# Minibinder design against Hoeflea phosphohistidine phosphatase

Target sequence: MSSTSPTVLRLFLVRHAHSGWAAPGMRDFDRPLDAHGREEAARLAAMLLVNGYQPDRVVCSSARRCVETLELLLPPDAAWPAVDYTPELYADGAESYLEQIAAVRDEAVRSIMIVGHNPMVEDTGKSLVLRDPVAYLQALGHGFPTAGLAIFDCGNRGDGAIDGSARFVALLSPVDA

Starting minibinder: MSEKDEKIAEKFIEYGEFYKKIFEKRGVSEKQRKLFFKLYRKRFEKFLERVKKREEEEKKKKK

Modelled complex:
């Protein structure tokens, strides 16, 4: 037990909402949300706002479907001052997600949201709770849902945030039916 | 105000209308819907207050 410990870093880990088919000549990077995905993002947005889940920082894949998810997910003024659009979350593996989490060393930053892609999002969550994974794996069930949001609390910063000791808090799904 | 601030205000209105349509059609309780829009409007009002304060601060610097 510690009388002085680092401020908990809360992670909001989001898989982009459902995406439409690429038009002829369209890059995968440019695929937009479809109508189903826009509805998913709106439902998740309501869960965030009602629960008071507001990130201090946002890191979002530069892929169109991630950008569109984020635009519907948070109030429009939240996206302006604190969003970092990062192509590595589209282009690289789960290690790029873990690097973003470990980079948050400023203890005034109490929460970070990452908006990205499967399987990297699902795998990042597995790495974060590696020391005690059962609750996360049970919540996943058939996999990380589109417009799903997993919440973790990291009791340490830097490499200590990503050493497998994070605590799984909840998985929010807009398609709980 | 600034072009950026006007764009954000327009998005608050546009997305608010979109949320209204979605939640009227699909399985969000009346209580949850009312709470969401109460908080959403409060967020928009706070944004407008910040814009107003920035404009007042900039006028002071010009004097």
């Amino acid at each position: 037990m510690s009388s002085t410990s680092p401020t908990v870093l809360r992670l909001f880990l989001v898989r982009h909402a459902h995406s439409g088919w690429a038009a002829p000549g369209m890059r995968d990077f440019d695929r937009p949300l479809d109508a189903h995905g826009r509805e998913e993002a709106a439902r998740l947005a309501a869960m965030l706002l009602v629960n008071g889940y507001q990130p201090d920082r946002v890191v979002c894949s530069s892929a169109r479907r991630c950008v569109e998810t984020l635009e519907l997910l948070l109030p429009p003024d939240a996206a302006w001052p604190a969003v970092d659009y990062t192509p590595e979350l589209y282009a690289d593996g789960a290690e790029s997600y873990l690097e973003q989490i470990a980079a948050v060393r400023d203890e005034a930053v109490r929460s970070i949201m990452i908006v990205g892609h499967n399987p990297m999002v699902e795998d990042t969550g597995k790495s974060l709770v590696l020391r005690d994974p059962v609750a996360y794996l049970q919540a996943l069930g058939h996999g990380f849902p589109t417009a799903g949001l997993a919440i973790f609390d990291c009791g340490n910063r830097g490499d200590g945030a990503i050493d497998g000791s994070a605590r799984f808090v909840a998985l929010l799904s807009p398609v709980d039916a | 105000m600034s072009e950026k601030d006007e764009k954000i205000a327009e998005k608050f209105i546009e997305y608010g209308e979109f949320y209204k349509k979605i939640f009227e059609k699909r399985g969000v309780s009346e209580k949850q819907r009312k709470l969401f829009f109460k908080l959403y409007r409060k967020r928009f009002e706070k944004f407008l207050e910040r814009v107003k304060k920035r404009e007042e601060e900039e006028k002071k610097k010009k004097k």

Every structure and binding outcome described here is computed rather than measured.

## The binder's first helix and its neighbours

The first design applies Phe12Tyr/Phe18Met/Phe23Leu to the starting minibinder. On the target, Phe12 rests against the Pro75–Pro76–Asp77 loop, Phe18 against Arg38 and Leu72, and Phe23 against Ala42, Arg43 and Ala46. In this model, the swaps appear to leave the binder far worse at binding. Tyr12 hydrogen-bonds to Asp77 but leaves Pro75, Met18 trades Arg38 for Ala42, and Leu23 keeps only Ala46. The binder's own Arg43 also loses its bonds to target Gln54 and Asp77. Any of these losses could contribute.

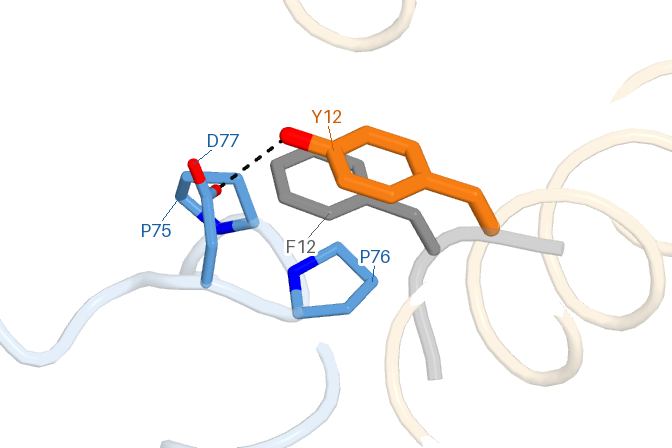
Phe12Tyr, with the old side chain gray, the new one orange, and target Pro75, Pro76 and Asp77 blue. Dashes in these pictures mark polar contacts in a single prediction; the discussion ignores those that don't recur across predictions.

The start remains the parent sequence, meaning the best so far, and receives Ile8Val/Leu35Tyr. Ile8 touches target Pro76, Asp77 and Trp80, while Leu35, on the second helix, meets target Val50. For predicted binding, the pair is highly detrimental. No reliable bound arrangement emerges, so contacts cannot explain why.

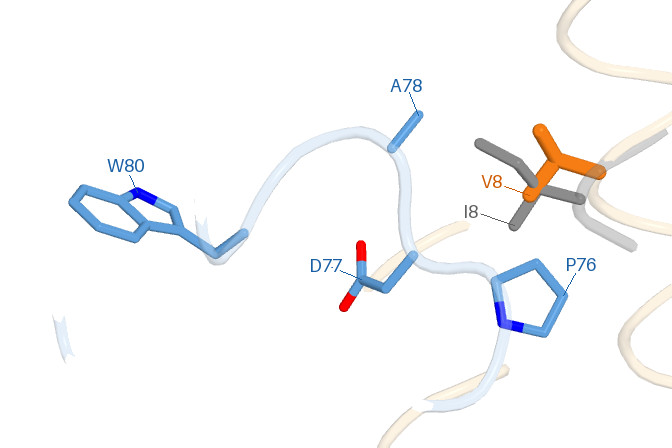
Ile8Val beside target Pro76, Asp77 and Trp80.

Tyr15Asn/Phe23Leu replaces one ring lying on target Glu71 and Leu72 and another covering target Ala42, Arg43 and Ala46. Per the model, binding moves sharply downward from the parent sequence. Asn15 only grazes its partners, Leu23 again holds just Ala46, and binder Arg43 stops packing against target Asp77. The smaller side chains probably cover this surface less well.

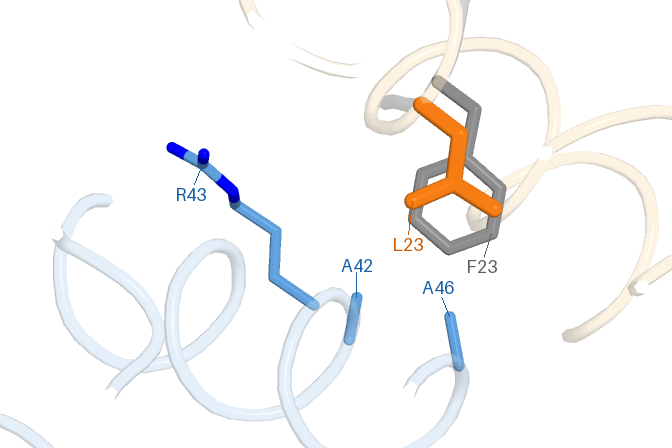
Phe23Leu beside target Ala42, Arg43 and Ala46.

Arg26Glu/Val28Ile alters the end of the first helix and the following loop. Arg26 forms a salt bridge with target Glu39 but lies against the like-charged target Arg43, while Val28 has no steady partner. This design appears better at binding in the model and becomes the parent sequence. Glu26 brushes target Arg43, and Ile28 brushes target Ala46 and Ala177. Relief of charge repulsion may outweigh the lost bridge, though the larger nonpolar loop residue could also help.

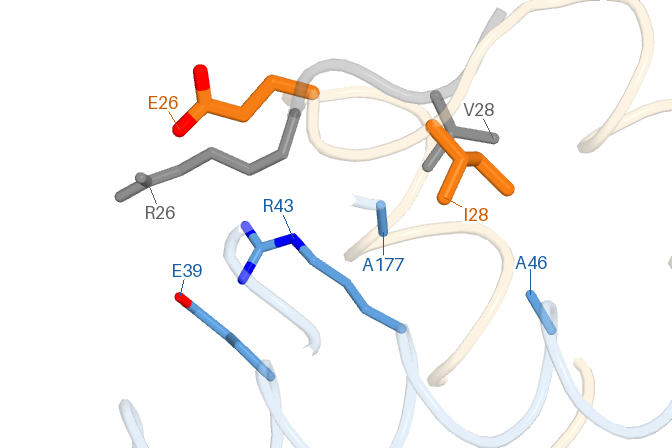
Arg26Glu/Val28Ile among target Glu39, Arg43, Ala46 and Ala177.

Phe12Tyr/Glu26Thr changes the ring on the target's Pro75–Asp77 loop and the residue skimming target Arg43. As far as modelled binding goes, the combination is strongly detrimental. Tyr12 hydrogen-bonds to Asp77 but gives up Pro75, Thr26 makes only light contact, and binder Arg43 loses its salt bridge to Asp77. In this pose, the new hydroxyl may compete with that arginine for the carboxylate.

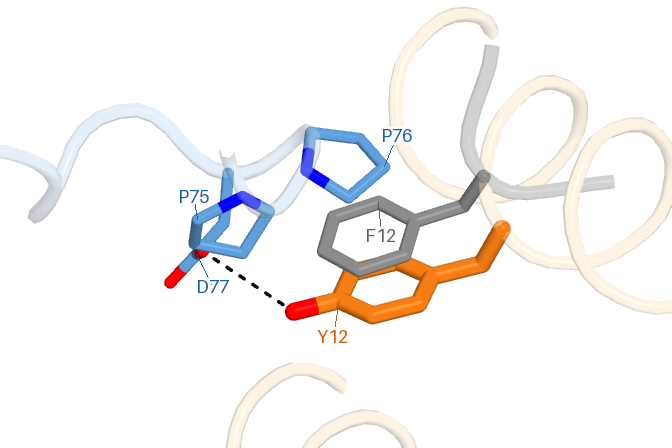
Phe12Tyr against target Pro75, Pro76 and Asp77.

Phe12His/Ile22Arg replaces the same ring along with an isoleucine resting on target Glu39 and Ala42. Computed binding falls far below that of the parent sequence. The binder's placement is uncertain, so it is only a guess that these more polar side chains sacrifice useful packing.

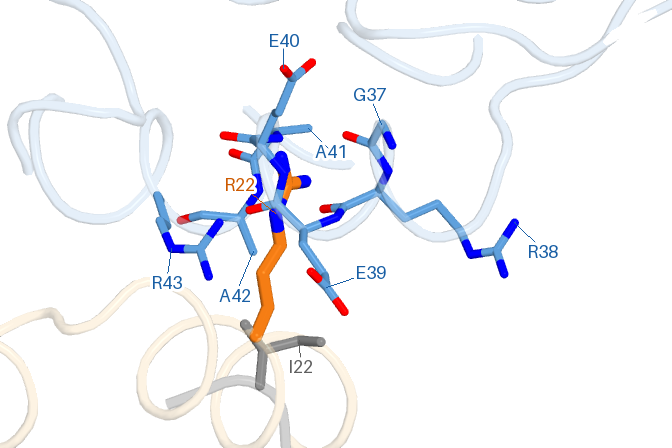
Ile22Arg, laid onto the earlier design's pose, near target Arg38, Glu39, Ala42 and Arg43.

In Glu26Ser/Leu35Glu, the outgoing residues skim target Arg43 and press on target Val50, respectively. The swaps appear to leave the modelled binder much worse at binding. There is no dependable pose to inspect, although a carboxylate beside nonpolar Val50 would plausibly be costly.

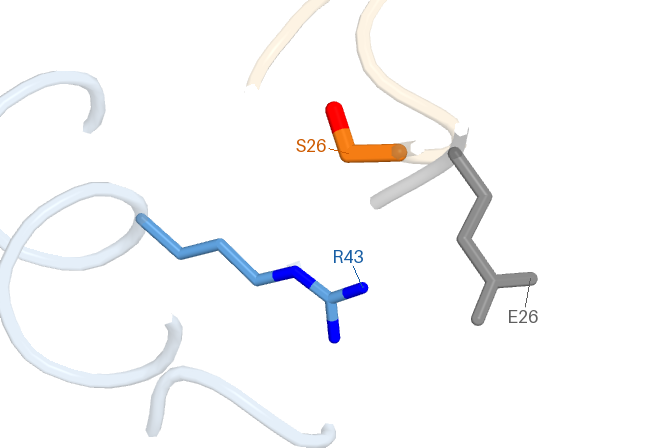
Glu26Ser next to target Arg43.

Phe18Tyr/Ile22Met changes neighbours on one helix face, where Phe18 meets target Arg38 and Leu72 and Ile22 meets target Glu39 and Ala42. The predicted effect on binding is severely detrimental. Both swaps are chemically mild, yet the model cannot place the binder with confidence, leaving the cause open.

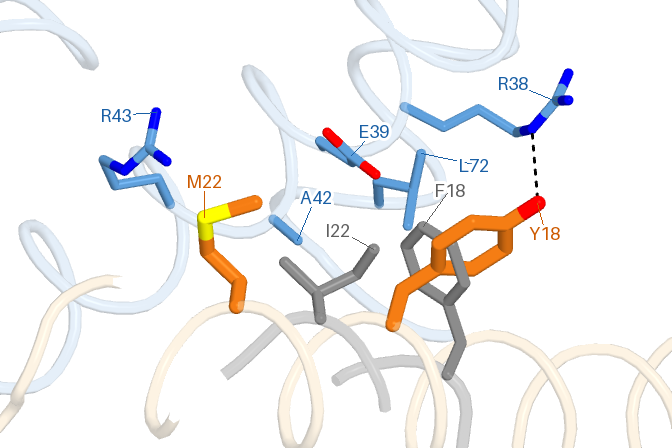
Phe18Tyr/Ile22Met with target Arg38, Glu39, Ala42 and Leu72.

## Both binder helices and the target's Asp77 loop

Phe18Glu/Arg43Lys replaces the ring on target Arg38 and Leu72, plus the binder arginine that hydrogen-bonds to target Gln54, lies on Pro75 and forms a salt bridge with Asp77. Per the model, binding drops steeply relative to the parent sequence. Glu18 pairs with Arg38, but Lys43 hardly reaches the loop, and binder Ile8, Phe12 and Phe47 lose contacts there, although Tyr40 gains one. Lysine probably cannot reproduce the bonds made by arginine's broad guanidinium group.

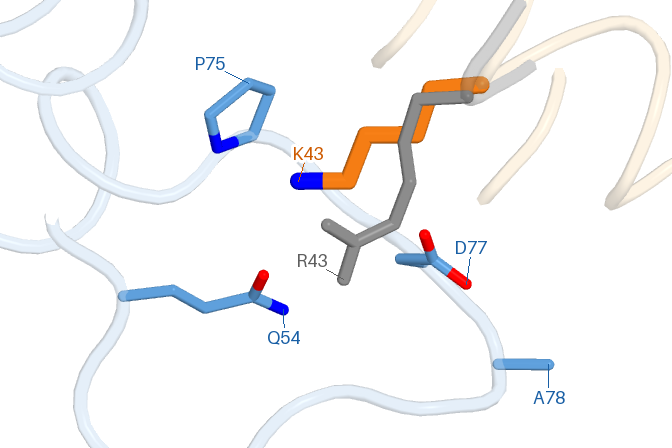
Binder Arg43Lys near target Gln54, Pro75 and Asp77.

Phe18Glu/Arg43Tyr removes the same two side chains, this time putting a ring in place of the link between target Gln54 and Asp77. In this model, the binder comes out far worse at binding. No trustworthy pose results, but tyrosine lacks the charge for a salt bridge, which may matter.

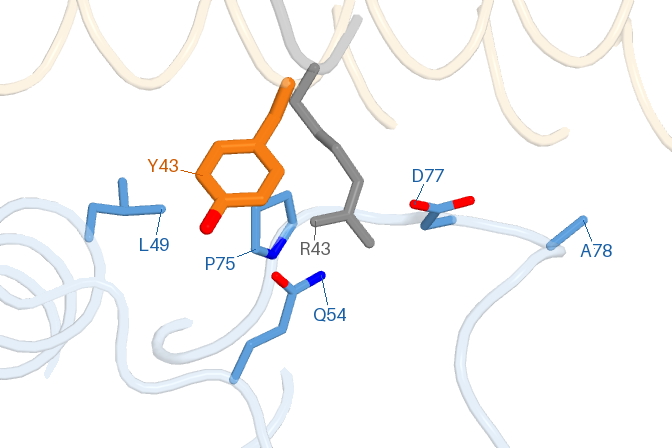
Binder Arg43Tyr near target Leu49, Gln54, Pro75 and Asp77.

Phe12Asp/Phe23His/Tyr40Phe alters the rings on the target's Asp77 loop and Ala42–Ala46 stretch, plus a tyrosine lightly touching target Leu49 and Pro76. For computed binding, the set is very detrimental. The pose is unresolved, though repulsion between binder Asp12 and target Asp77 is one possible cause.

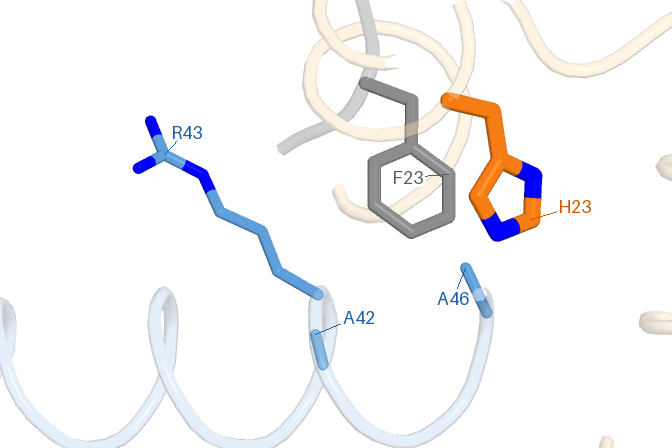
Phe23His facing target Ala42, Arg43 and Ala46.

Next is Ile8Met/Tyr19Thr/Arg43Leu. Ile8 sits on target Pro76 and Asp77, Tyr19 covers target Ala42 and Ala45 and hydrogen-bonds to the Leu72 backbone, and binder Arg43 links target Gln54 and Asp77. Predicted binding moves far downward from the parent sequence. The model settles on no convincing arrangement. Threonine is likely too short to reach that backbone, and leucine cannot make arginine's polar bonds.

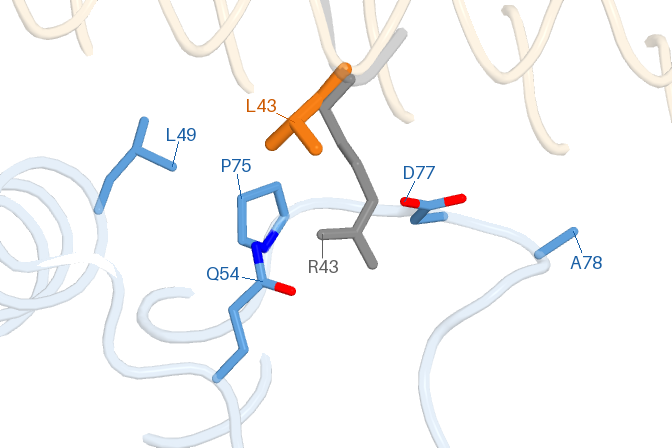
Binder Arg43Leu near target Leu49, Gln54, Pro75 and Asp77.

Ile8Met/Glu26Lys changes the contact with target Pro76 and Asp77 and reverses the charge beside target Arg43. The modelled binder appears much worse at binding. Met8 keeps only Pro76, and Lys26 grazes the arginine. Binder Phe12, Tyr15 and Phe47 lose packing, while Tyr40 gains target Pro75. A looser fit at the loop or renewed charge repulsion could be responsible.

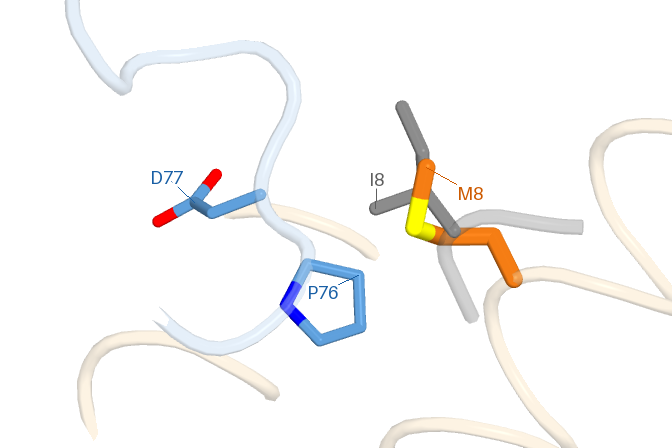
Ile8Met against target Pro76 and Asp77.

## The binder's second helix near target Val50

The parent sequence, still carrying only Arg26Glu/Val28Ile, receives Gln32Leu/Arg33Ala. Gln32 lightly touches target Ala46, Met47 and Val50, while Arg33 has no consistent contact. As far as predicted binding goes, the pair is beneficial, and both swaps are kept. Leu32 nestles against target Val50 and Ala177, Ala33 stays uninvolved, and binder Ile22 slips off target Ala42. Leucine's fit to this nonpolar patch is the likelier explanation, though neither swap is tested alone.

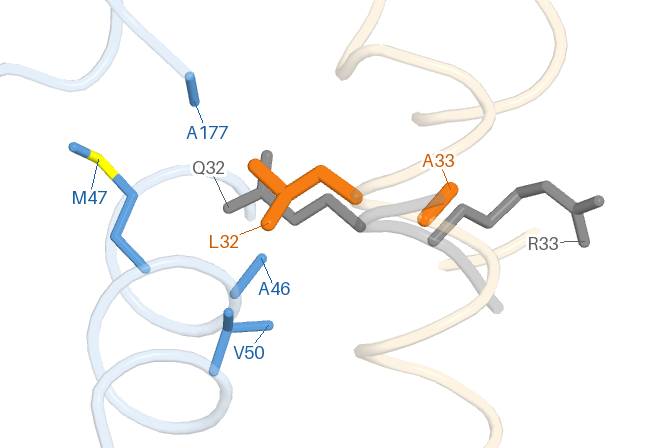
Gln32Leu/Arg33Ala with target Ala46, Met47, Val50 and Ala177.

## The edge beside target Arg38

Phe18Glu/Lys60Arg replaces the ring on target Arg38 and Leu72 and a lysine with no steady target contact. Per the model, binding moves downward from the parent sequence. Glu18 forms a salt bridge with Arg38 but leaves Leu72, and Arg60 finds no partner. Binder Tyr15, Tyr19 and Ile22 gain contacts, while Ile28 loses target Ala177. These mixed changes do not clearly explain the decline.

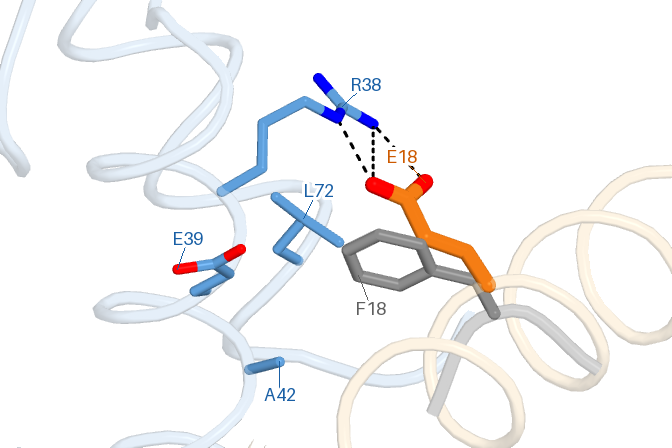
Phe18Glu among target Arg38, Glu39, Ala42 and Leu72.

Phe12Tyr/Phe18Glu/Glu26Thr starts from the same parent sequence, where Phe12 meets target Pro76 and Asp77, Phe18 meets target Arg38 and Leu72, and Glu26 skims target Arg43. In this model, the swaps appear to leave the binder better at binding, and all are kept. Tyr12 spans Pro75 through Asp77 and hydrogen-bonds to Asp77, while Glu18 pairs with Arg38. Thr26 rests on target Glu39 and hydrogen-bonds to target Arg43 through both backbone and side chain. Binder Tyr15 gains a hydrogen bond to target Glu71, and binder Arg43 loses packing against Asp77 but retains its salt bridge. Each swap appears earlier in poorer designs, so their value probably depends on one another or on the Leu32/Ala33 background.

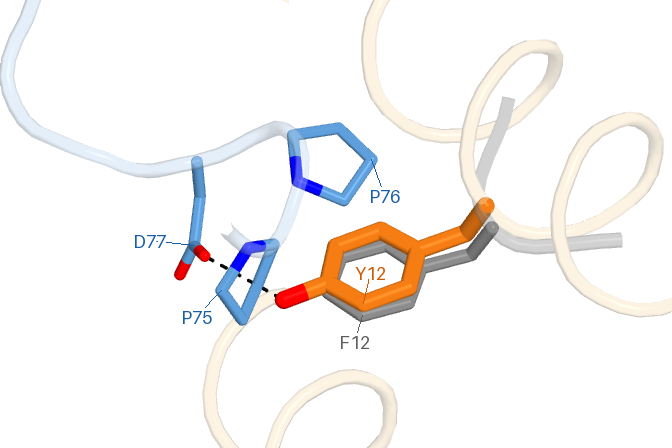
Phe12Tyr alongside target Pro75, Pro76 and Asp77.

## The whole interface

This last design is the best overall, with predicted binding far better than the start. It carries Phe12Tyr/Phe18Glu/Arg26Thr/Val28Ile/Gln32Leu/Arg33Ala.

Final sequence: MSEKDEKIAEKYIEYGEEYKKIFEKTGISEKLAKLFFKLYRKRFEKFLERVKKREEEEKKKKK

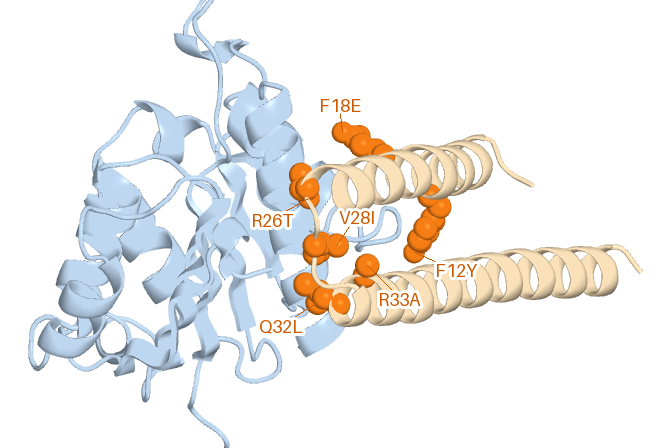
The final complex, with the target pale blue, the binder pale orange, and side chains that differ from the start as orange spheres.

The predictions favor a nonpolar centre, with binder Tyr19, Ile22, Phe23, Leu32, Leu35, Phe36 and Leu39 covering the target helix from Ala42 to Val50, and Tyr15 lying on target Glu71 and Leu72. At the target's Asp77 loop, they favor binder Ile8, Phe or Tyr at 12, Phe47, and salt bridges from arginines at 43 and 50. Along the charged edge formed by target Arg38, Glu39 and Arg43, binder Glu18 and Thr26 are favored as part of the final combination.

The predictions argue against replacing binder Arg43, shrinking the rings at 15, 19 or 23, placing a positive charge at 26, or putting charges at 12, 22 or 35. Each of these cautions is inferred from swaps made in combination.